An antibody Fv against a KaiB domain-containing protein

The surface this binder covers, on a KaiB domain-containing protein from Actinomycetes, combines helices, loops and a strand. It mixes nonpolar side chains with arginines, glutamate and exposed backbone.

Target sequence: MVRDPVAYSFTLYVAGPTERSEAARANLRYLCETRVPGCYEIDVVDVTERPELAEEHRVLATPTVIRHTPPPERRVIGDLESQRSVRALGLPDQGGPPQKRQER

Starting design: VH: EVQLVESGAEVKKPGSSVKVSCKASGYTFTPYSIHWVRQAPGQGLEWMGGIIPLDGDAYYAQKFQGRVTITADESTSTAYMELSSLRSEDTAVYYCARGERFDISRMRVWGQGTTVTVSS VL: QSALTQPASVSGSLGQSVTISCTGTSSDVEYLRLVSWYQQHPGKAPNLMIYETTRASGVSNRFSGSKSGNTASLTISGLQAEDEADYYCSSLTSSFTYVFGGGTKLTVL

Computed backbone of the complex, before any changes:
């Protein structure tokens, strides 16, 4: 079975290797693996190393997650520990996007 | 030393406008947010809006949308807040405050406050 | 009316501890993010005490911040007379704006 290309694309902005940065990374990966397995890509940008990228994307605080695809763009500030922050990111509630068993 | 110095006190009539300046010194101006926070007599703090001068875009509290304009002038390291259609309930102390780069929630440095009195 | 609810006042005796709560109450503050705490003495500008759970530079370790769900807390231990002040929480909203709580007057008995 051929997997679709990335359906969900994210950039995670962090400020150095802090506990908050690691929590944000872990939470985003966990959410993507549980909600959209095999259908996501996460880029991590450290604003202490690449401040110009954070400024170009108007990052107001870290950590910040930007979902680039699917449109429209979504932005969430924080480490994704709350259900409301997860909902703001626009991931499916459970499982991957398609539910093949229901199609039969 | 990082400082924010605001313009002097103002007495205004209802229906007019006021423009308060906030001159920044002791740091590189453009990448840090400047916020405007007011406090009416005996009342709490009220965030009005802010700007990151490098971006040039301002952000406003919904309550003030349409009445407040926040700008920044990089050449003078000065931020401005203009509040129009003044009413007596706009009588307050108006503070500017600097957030930290990539953490606008940390308003670490505050101006001394500008008293604006609106009376007829 | 603020989207962040704080008690209007709290009191405690010298040497005791007090906790001030801050709760998000509207969809615009669907969860507390980037919570900060400010102390304000009469006639003075606010002073940043805590951002998230980190103390600002120069702030006594008697001050601590915590967050659970939609509620943040500021705890002040070993109360001293100079702690008598107004305390404000703040948070970002889902529309990337800011809000302050209504403030809490702390009286030291």
């Amino acid at each position: 079975m051929v997997r679709d290309p990335v359906a969900y694309s994210f950039t995670l902005y962090v400020a150095g290797p802090t506990e908050r940065s690691e929590a944000a990374r872990a939470n985003l990966r966990y959410l993507c693996e549980t909600r959209v397995p095999g259908c996501y890509e996460i880029d991590v940008v450290d604003v202490t190393e690449r401040p110009e990228l954070a400024e170009e994307h108007r990052v107001l605080a870290t950590p910040t997650v930007i979902r680039h695809t699917p449109p429209p763009e979504r932005r969430v500030i924080g480490d994704l520990e709350s259900q409301r922050s997860v909902r703001a990111l626009g991931l499916p509630d459970q499982g991957g996007p398609p539910q093949k068993r229901q199609e039969r | 030393e990082v400082q924010l110095v605001e313009s002097g006190a103002e007495v205004k009539k209802p229906g007019s406008s006021v423009k308060v300046s906030c001159k920044a010194s002791g740091y590189t101006f453009t990448p840090y947010s400047i916020h405007w926070v007011r406090q009416a007599p005996g009342q709490g703090l009220e965030w009005m809006g802010g700007i990151i001068p490098l971006d040039g875009d301002a952000y406003y509290a919904q309550k003030f949308q349409g009445r407040v304009t926040i700008t920044a002038d990089e050449s003078t390291s000065t931020a401005y807040m203009e509040l129009s259609s003044l009413r007596s309930e706009d009588t307050a102390v108006y503070y500017c405050a600097r957030g930290e780069r990539f953490d606008i929630s940390r308003m670490r440095v505050w101006g001394q406050g500008t008293t604006v009195t609106v009376s007829s | 009316q603020s989207a962040l609810t704080q008690p209007a006042s709290v009191s405690g005796s010298l040497g005791q501890s007090v906790t001030i709560s801050c709760t998000g109450t509207s969809s615009d503050v669907e969860y507390l993010r980037l919570v900060s705490w400010y102390q304000q003495h009469p006639g003075k500008a606010p002073n940043l005490m805590i951002y998230e759970t980190t103390r600002a530079s120069g702030v006594s370790n008697r001050f601590s911040g915590s967050k659970s769900g939609n509620t943040a807390s500021l705890t002040i231990s070993g109360l001293q007379a100079e702690d008598e002040a107004d305390y404000y929480c703040s948070s970002l909203t889902s529309s990337f704006t800011y809000v302050f709580g209504g403030g809490t007057k702390l009286t030291v008995l």

Every structure here is computed, and each change in binding reflects how a structure prediction model rates the interface, with nothing measured. Numbering is sequential along each chain. Binder residues are marked VH or VL, and unmarked residues are the target's. Each step mutates the working design, the best so far, and is compared with it.

Step 1. VH I52 only grazes L60, and VH D55, also in CDR-H2, rests against R58. True or false: VH I52->A + VH D55->I changes predicted binding very little.

Result: True, and the working design stays. VH A52 still grazes L60, and VH I55 lies against L60 instead of R58. VH Y59 also meets L60, while VL L34 loses A61, so gains and losses may cancel.

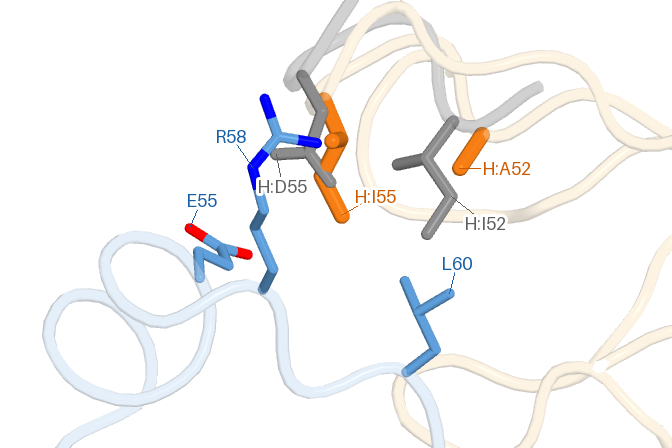
VH I52->A + VH D55->I near E55, R58 and L60, with old side chains gray, new ones orange and target residues blue. Dashes in these pictures mark polar contacts in a single prediction; the description keeps to bonds found in a majority of the models.

Step 2. VL E52 in CDR-L2 lies against the helix residue R20 and forms a salt bridge with it. Would VL E52->R leave the Fv binding any differently in the model?

Result: Yes, it is predicted to bind more weakly, and the mutation is dropped. The model cannot place this variant reliably, but repulsion between the two arginines is a likely cause.

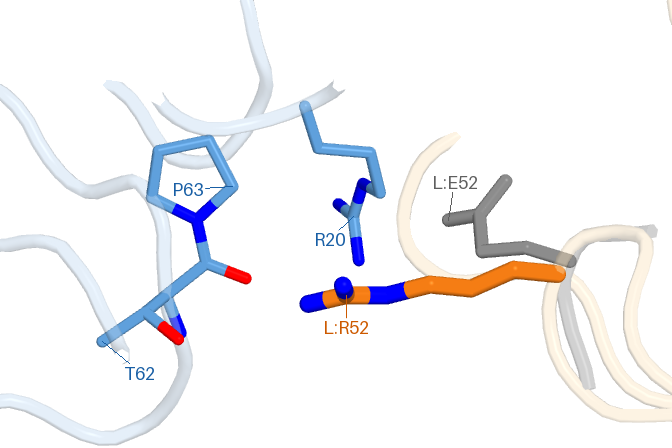
VL E52->R, overlaid on the earlier design's pose, with R20, T62 and P63.

Step 3. VL L34 in CDR-L1 touches A61 in a loop and I77 in the strand. Does VL L34->T lose or gain predicted affinity?

Result: It loses predicted affinity and is set aside. Its pose is uncertain, though the shorter threonine may fail to span the gap that leucine fills.

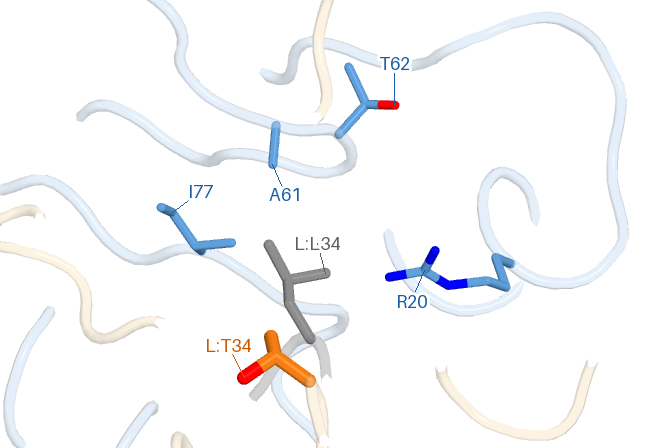
VL L34->T, overlaid on the earlier design's pose, with A61, T62 and I77.

Step 4. VL Y31 in CDR-L1 sits against S82, R84 and S85, where a target loop meets a helix. True or false: VL Y31->A makes little difference to modelled binding.

Result: False; modelled binding deteriorates, so tyrosine stays. No dependable structure emerges, but a methyl group presumably covers little of the ring's patch.

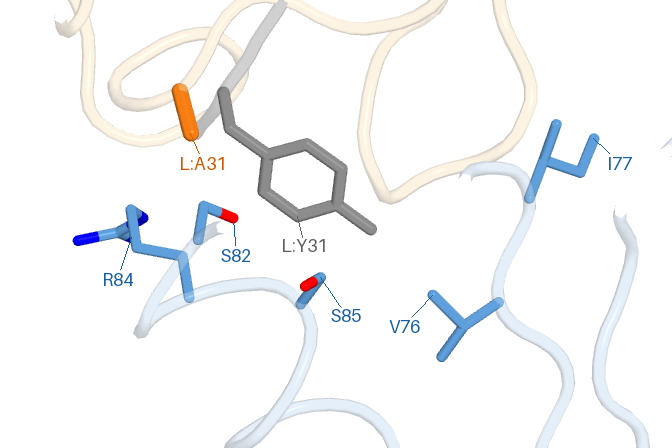
VL Y31->A, overlaid on the earlier design's pose, with S82, R84 and S85.

Step 5. VH R101 in CDR-H3 forms a salt bridge with E55 on a target helix. Would the Fv be expected to bind differently with VH R101->N?

Result: Yes, weaker binding is expected, and arginine is retained. The new contacts are uncertain, but short, neutral asparagine cannot form a salt bridge, which may explain the loss.

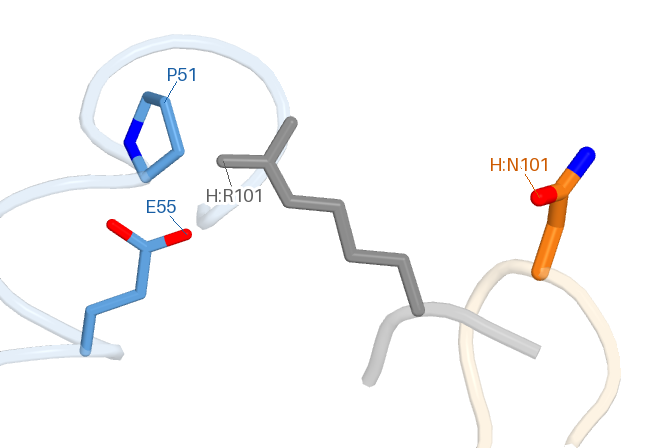
VH R101->N, overlaid on the earlier design's pose, with P51 and E55.

Step 6. VL L34->V replaces the leucine that touches A61 and I77. Does computed affinity fall or rise?

Result: Computed affinity falls, and the variant, which has no reliable pose, is discarded. Valine is nonpolar but shaped like threonine, so their short, beta-branched shape is a likelier shared problem than polarity.

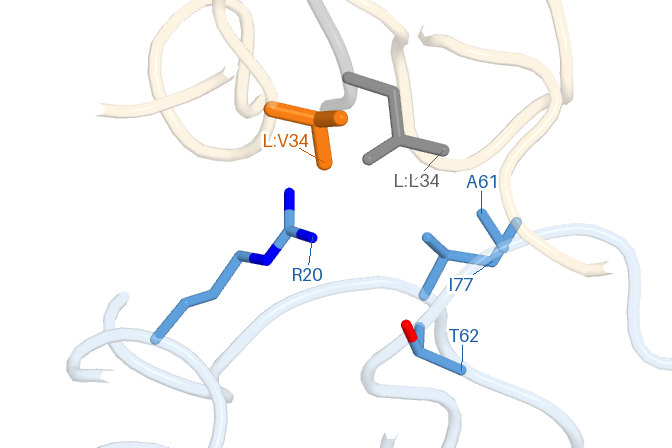
VL L34->V with R20, A61, T62 and I77.

Step 7. VH R101 pairs with E55, while VL F96 in CDR-L3 lies on the strand at R75 and I77. True or false: VH R101->F + VL F96->E hardly alters predicted binding.

Result: False; predicted binding deteriorates, and neither mutation is kept. The complex is too uncertain to read. Removing a salt bridge or putting a charge beside nonpolar I77 could each be responsible.

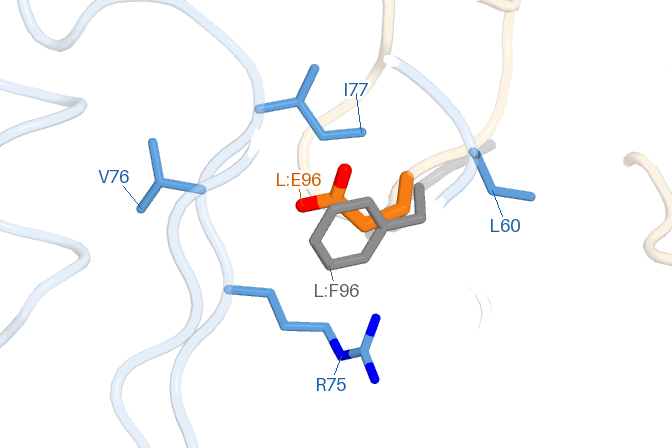
VL F96->E with L60, R75, V76 and I77.

Step 8. VL Y31->L replaces the ring lying against S82, R84 and S85. Would modelled binding be any different?

Result: Yes, it is modelled as weaker, and tyrosine again stays. No trustworthy pose is available, but the alanine and leucine results together suggest that being nonpolar is not enough here.

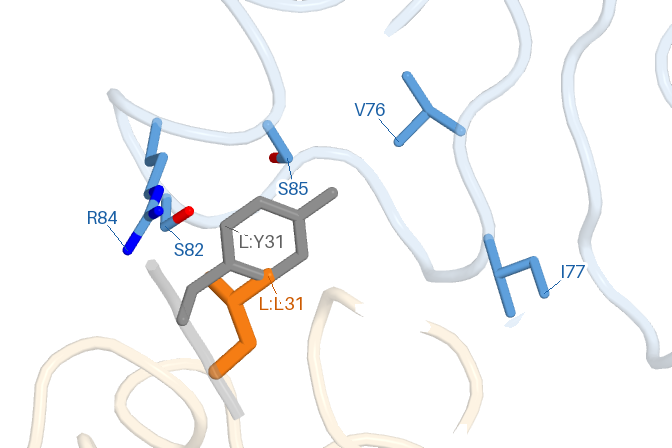
VL Y31->L with I77, S82, R84 and S85.

Step 9. VL E30 in CDR-L1 holds R84 through packing, a salt bridge and a hydrogen bond from its own backbone, and VL E52 pairs with R20. Can you tell whether VL E30->R + VL E52->D loses or gains predicted affinity?

Result: It loses predicted affinity, and both mutations are dropped. The binder's placement is unresolved. Arginine may repel R84 and aspartate may fall short of R20, but this step cannot separate those effects.

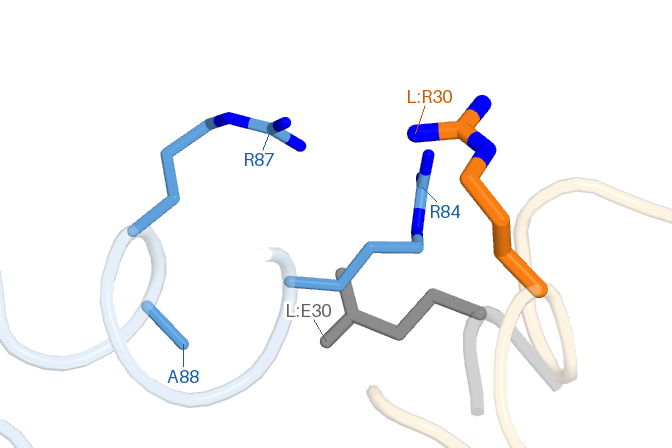
VL E30->R, overlaid on the earlier design's pose, with R84, R87 and A88.

Step 10. VH D55 rests against R58 in a target loop. True or false: VH D55->W changes computed binding very little.

Result: False; computed binding improves, and VH W55 enters the working design. Tryptophan touches both R58 and L60, although VL F96 loses R75. The broad ring probably helps by covering the arginine and the leucine together, whereas aspartate meets only the first and isoleucine only the second.

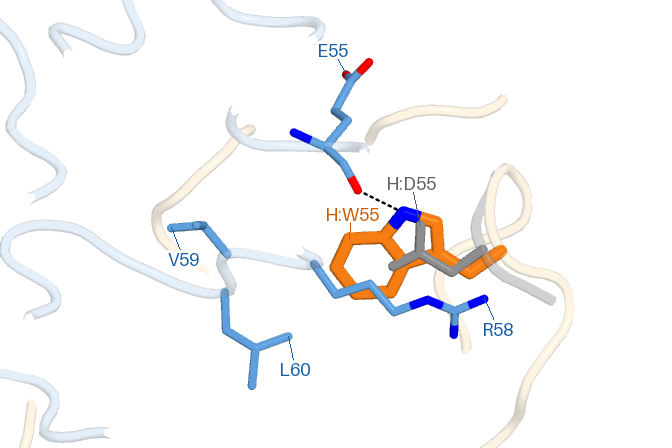
VH D55->W with E55, R58, V59 and L60.

Step 11. VL R33 in CDR-L1 just brushes I77, and VL L92 in CDR-L3 presses against it. Would VL R33->I + VL L92->I change how the Fv is predicted to bind?

Result: Yes, it is predicted to bind more strongly, and both mutations carry forward. VL I33 now sits against I77, while VL I92 has no consistent target contact in this model. A nonpolar neighbour plausibly suits I77 better than a charged one, but neither mutation is tested alone.

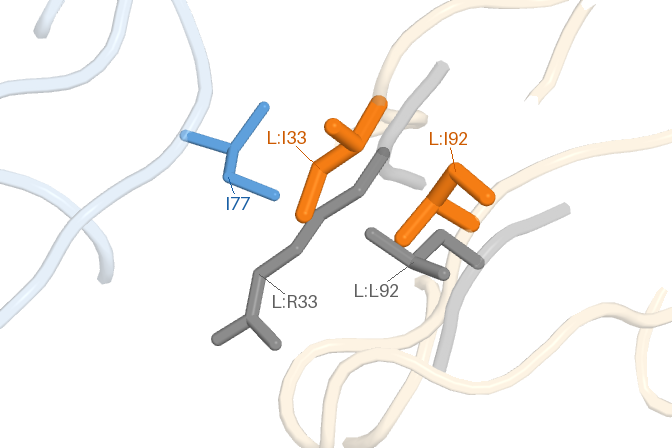
VL R33->I + VL L92->I with I77.

Step 12. VL Y31 now touches S82 and R84, and VL Y31->F removes its hydroxyl. Is predicted affinity lost or gained?

Result: Neither gain nor loss is predicted, so tyrosine remains. Set beside alanine and leucine, this suggests that the aromatic ring matters more than the hydroxyl. The contacts do not explain it, since VL F31 makes no stable contact with the target.

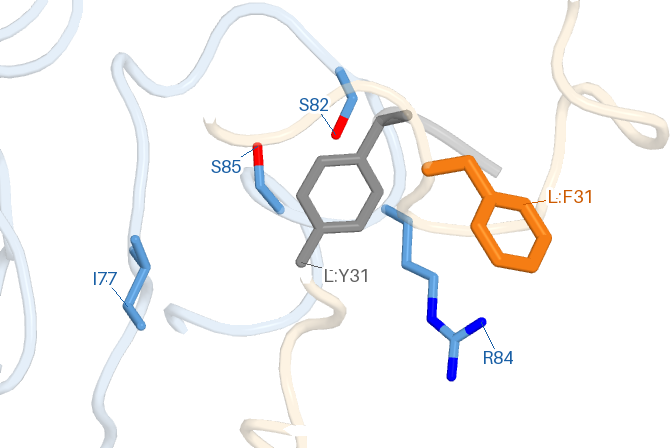
VL Y31->F with I77, S82, R84 and S85.

Step 13. VH W55 covers R58 and L60. True or false: VH W55->Y leaves modelled binding nearly unchanged.

Result: False; modelled binding improves, and VH Y55 joins the working design. It fits against E55, R58, V59 and L60. Its backbone hydrogen-bonds to R58, and its hydroxyl to the backbone of V59. A ring that also satisfies the loop's backbone appears to outweigh the loss of the salt bridge between VH D57 and R58.

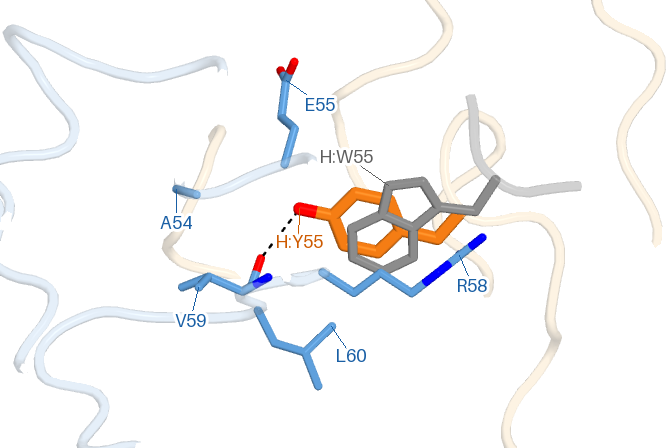
VH W55->Y with E55, R58, V59 and L60.

Step 14. VH F102 in CDR-H3 nestles among V47, P51, A54, E55 and V59, with a backbone-to-backbone hydrogen bond to T62. VL V29 in CDR-L1 skims S82 and R84. Would VH F102->L + VL V29->I bind any differently in the model?

Result: No, predicted binding is essentially the same, and the pair is not adopted. VH L102 keeps the packing partners without the T62 bond, and VL I29 has no persistent target contact. Elsewhere, VH D57 regains its salt bridge, VH R101 meets P51 and VL Y31 meets E81, while VL E30 loses a hydrogen bond to the S85 backbone. Leucine seems to fill the pocket adequately, though these other shifts may compensate.

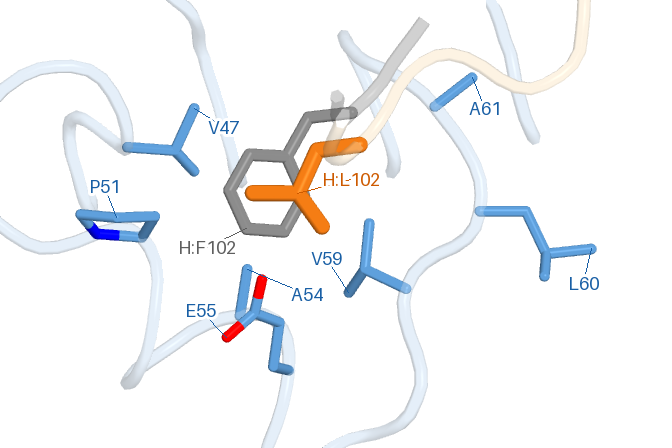
VH F102->L with V47, P51, A54, E55 and V59.

Step 15. VH Y55 lies against E55, R58, V59 and L60, hydrogen-bonding to R58 and V59. Does VH Y55->Q lose or gain computed affinity?

Result: It loses computed affinity and is not kept. Glutamine touches only R58, and VL E30 loses its bond to S85. The VH D57 salt bridge returns and VL Y31 meets R84, but these apparently cannot replace a ring spread across the loop.

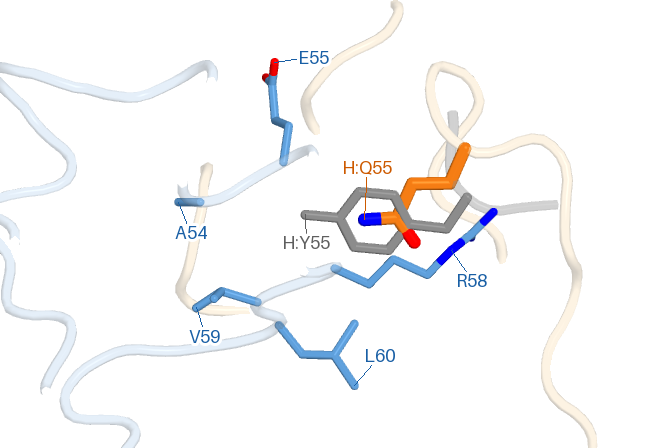
VH Y55->Q with E55, R58, V59 and L60.

Step 16. In the working design, VL L34 touches only I77. True or false: VL L34->Q has little effect on predicted binding.

Result: False; predicted binding improves, and VL Q34 is kept. Glutamine leaves I77, lies against A61 and hydrogen-bonds to R20 and the backbone of T62. VL E30 gains a salt bridge with R84 but loses its S85 bond, VL Y31 gains S82 and R84, and VL F96 loses L60. Glutamine probably reaches polar partners that leucine and valine cannot bond with and threonine is too short to meet.

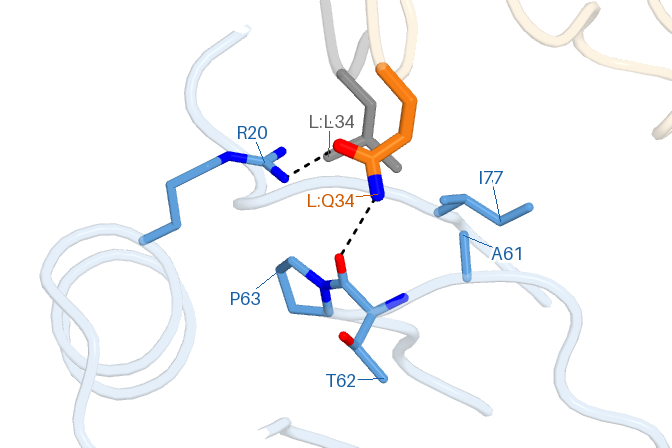
VL L34->Q with R20, A61, T62 and I77.

Step 17. VH F102 still fills the pocket of V47, P51, A54, E55 and V59 and bonds to the T62 backbone. Would VH F102->I leave predicted binding any different?

Result: Yes, it is predicted to be far weaker, so phenylalanine stays. Isoleucine touches only V47. The VH R101 salt bridge to E55 disappears, as do the backbone bond from VH D103 to L60 and the VL Y31 contact with S85, although VH Y59 and VL F96 gain L60. Since leucine is tolerated in step 14, branching next to the backbone may be what spoils the fit and unsettles CDR-H3.

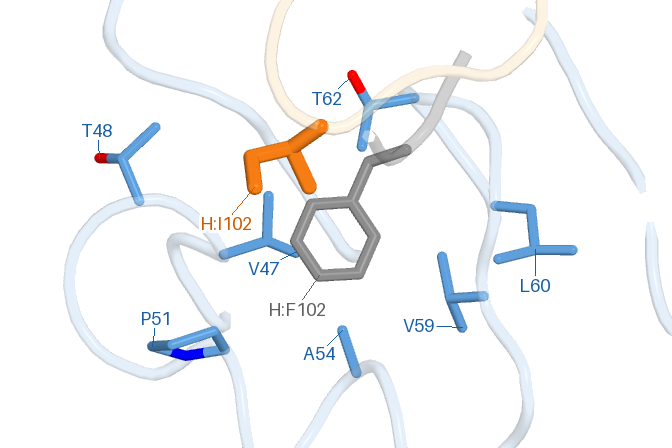
VH F102->I with V47, P51, A54, V59 and T62.

The best design overall comes from step 16 and is predicted to bind far better than the start, with a confidently modelled interface. It carries VH D55->Y + VL R33->I + VL L34->Q + VL L92->I.

Final design: VH: EVQLVESGAEVKKPGSSVKVSCKASGYTFTPYSIHWVRQAPGQGLEWMGGIIPLYGDAYYAQKFQGRVTITADESTSTAYMELSSLRSEDTAVYYCARGERFDISRMRVWGQGTTVTVSS VL: QSALTQPASVSGSLGQSVTISCTGTSSDVEYLIQVSWYQQHPGKAPNLMIYETTRASGVSNRFSGSKSGNTASLTISGLQAEDEADYYCSSITSSFTYVFGGGTKLTVL

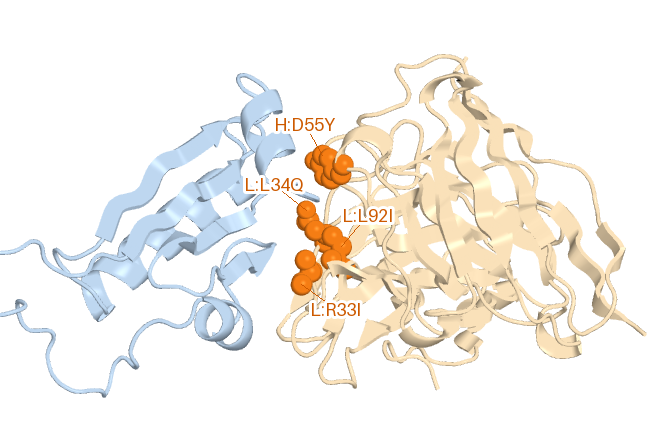
The whole final complex, with the target pale blue, the binder pale orange and side chains that differ from the start as orange spheres.

On the VH side, the predictions favor close coverage of the target loop from R58 to T62 and the helix beside it. VH 55 does best with an aromatic ring, especially tyrosine, which also bonds to the loop's backbone. VH 102 suits phenylalanine, with leucine apparently tolerated. Around it, VH R101 pairs with E55, and VH D103 and VH I104 bond backbone to backbone with L60.

On the VL side, they favor glutamine at VL 34 to reach R20 and T62, an aromatic ring at VL 31, and glutamates kept at VL 30 and VL 52, facing R84 and R20. Nonpolar VL I33, VL I92 and VL F96 surround I77 in the final model, though the evidence for these and for VL E30 comes only from paired mutations. The predictions argue against beta-branched residues at VH 102 or VL 34, removing the rings at VH 55 or VL 31, neutralizing VH R101, and placing arginine opposite the target's arginines.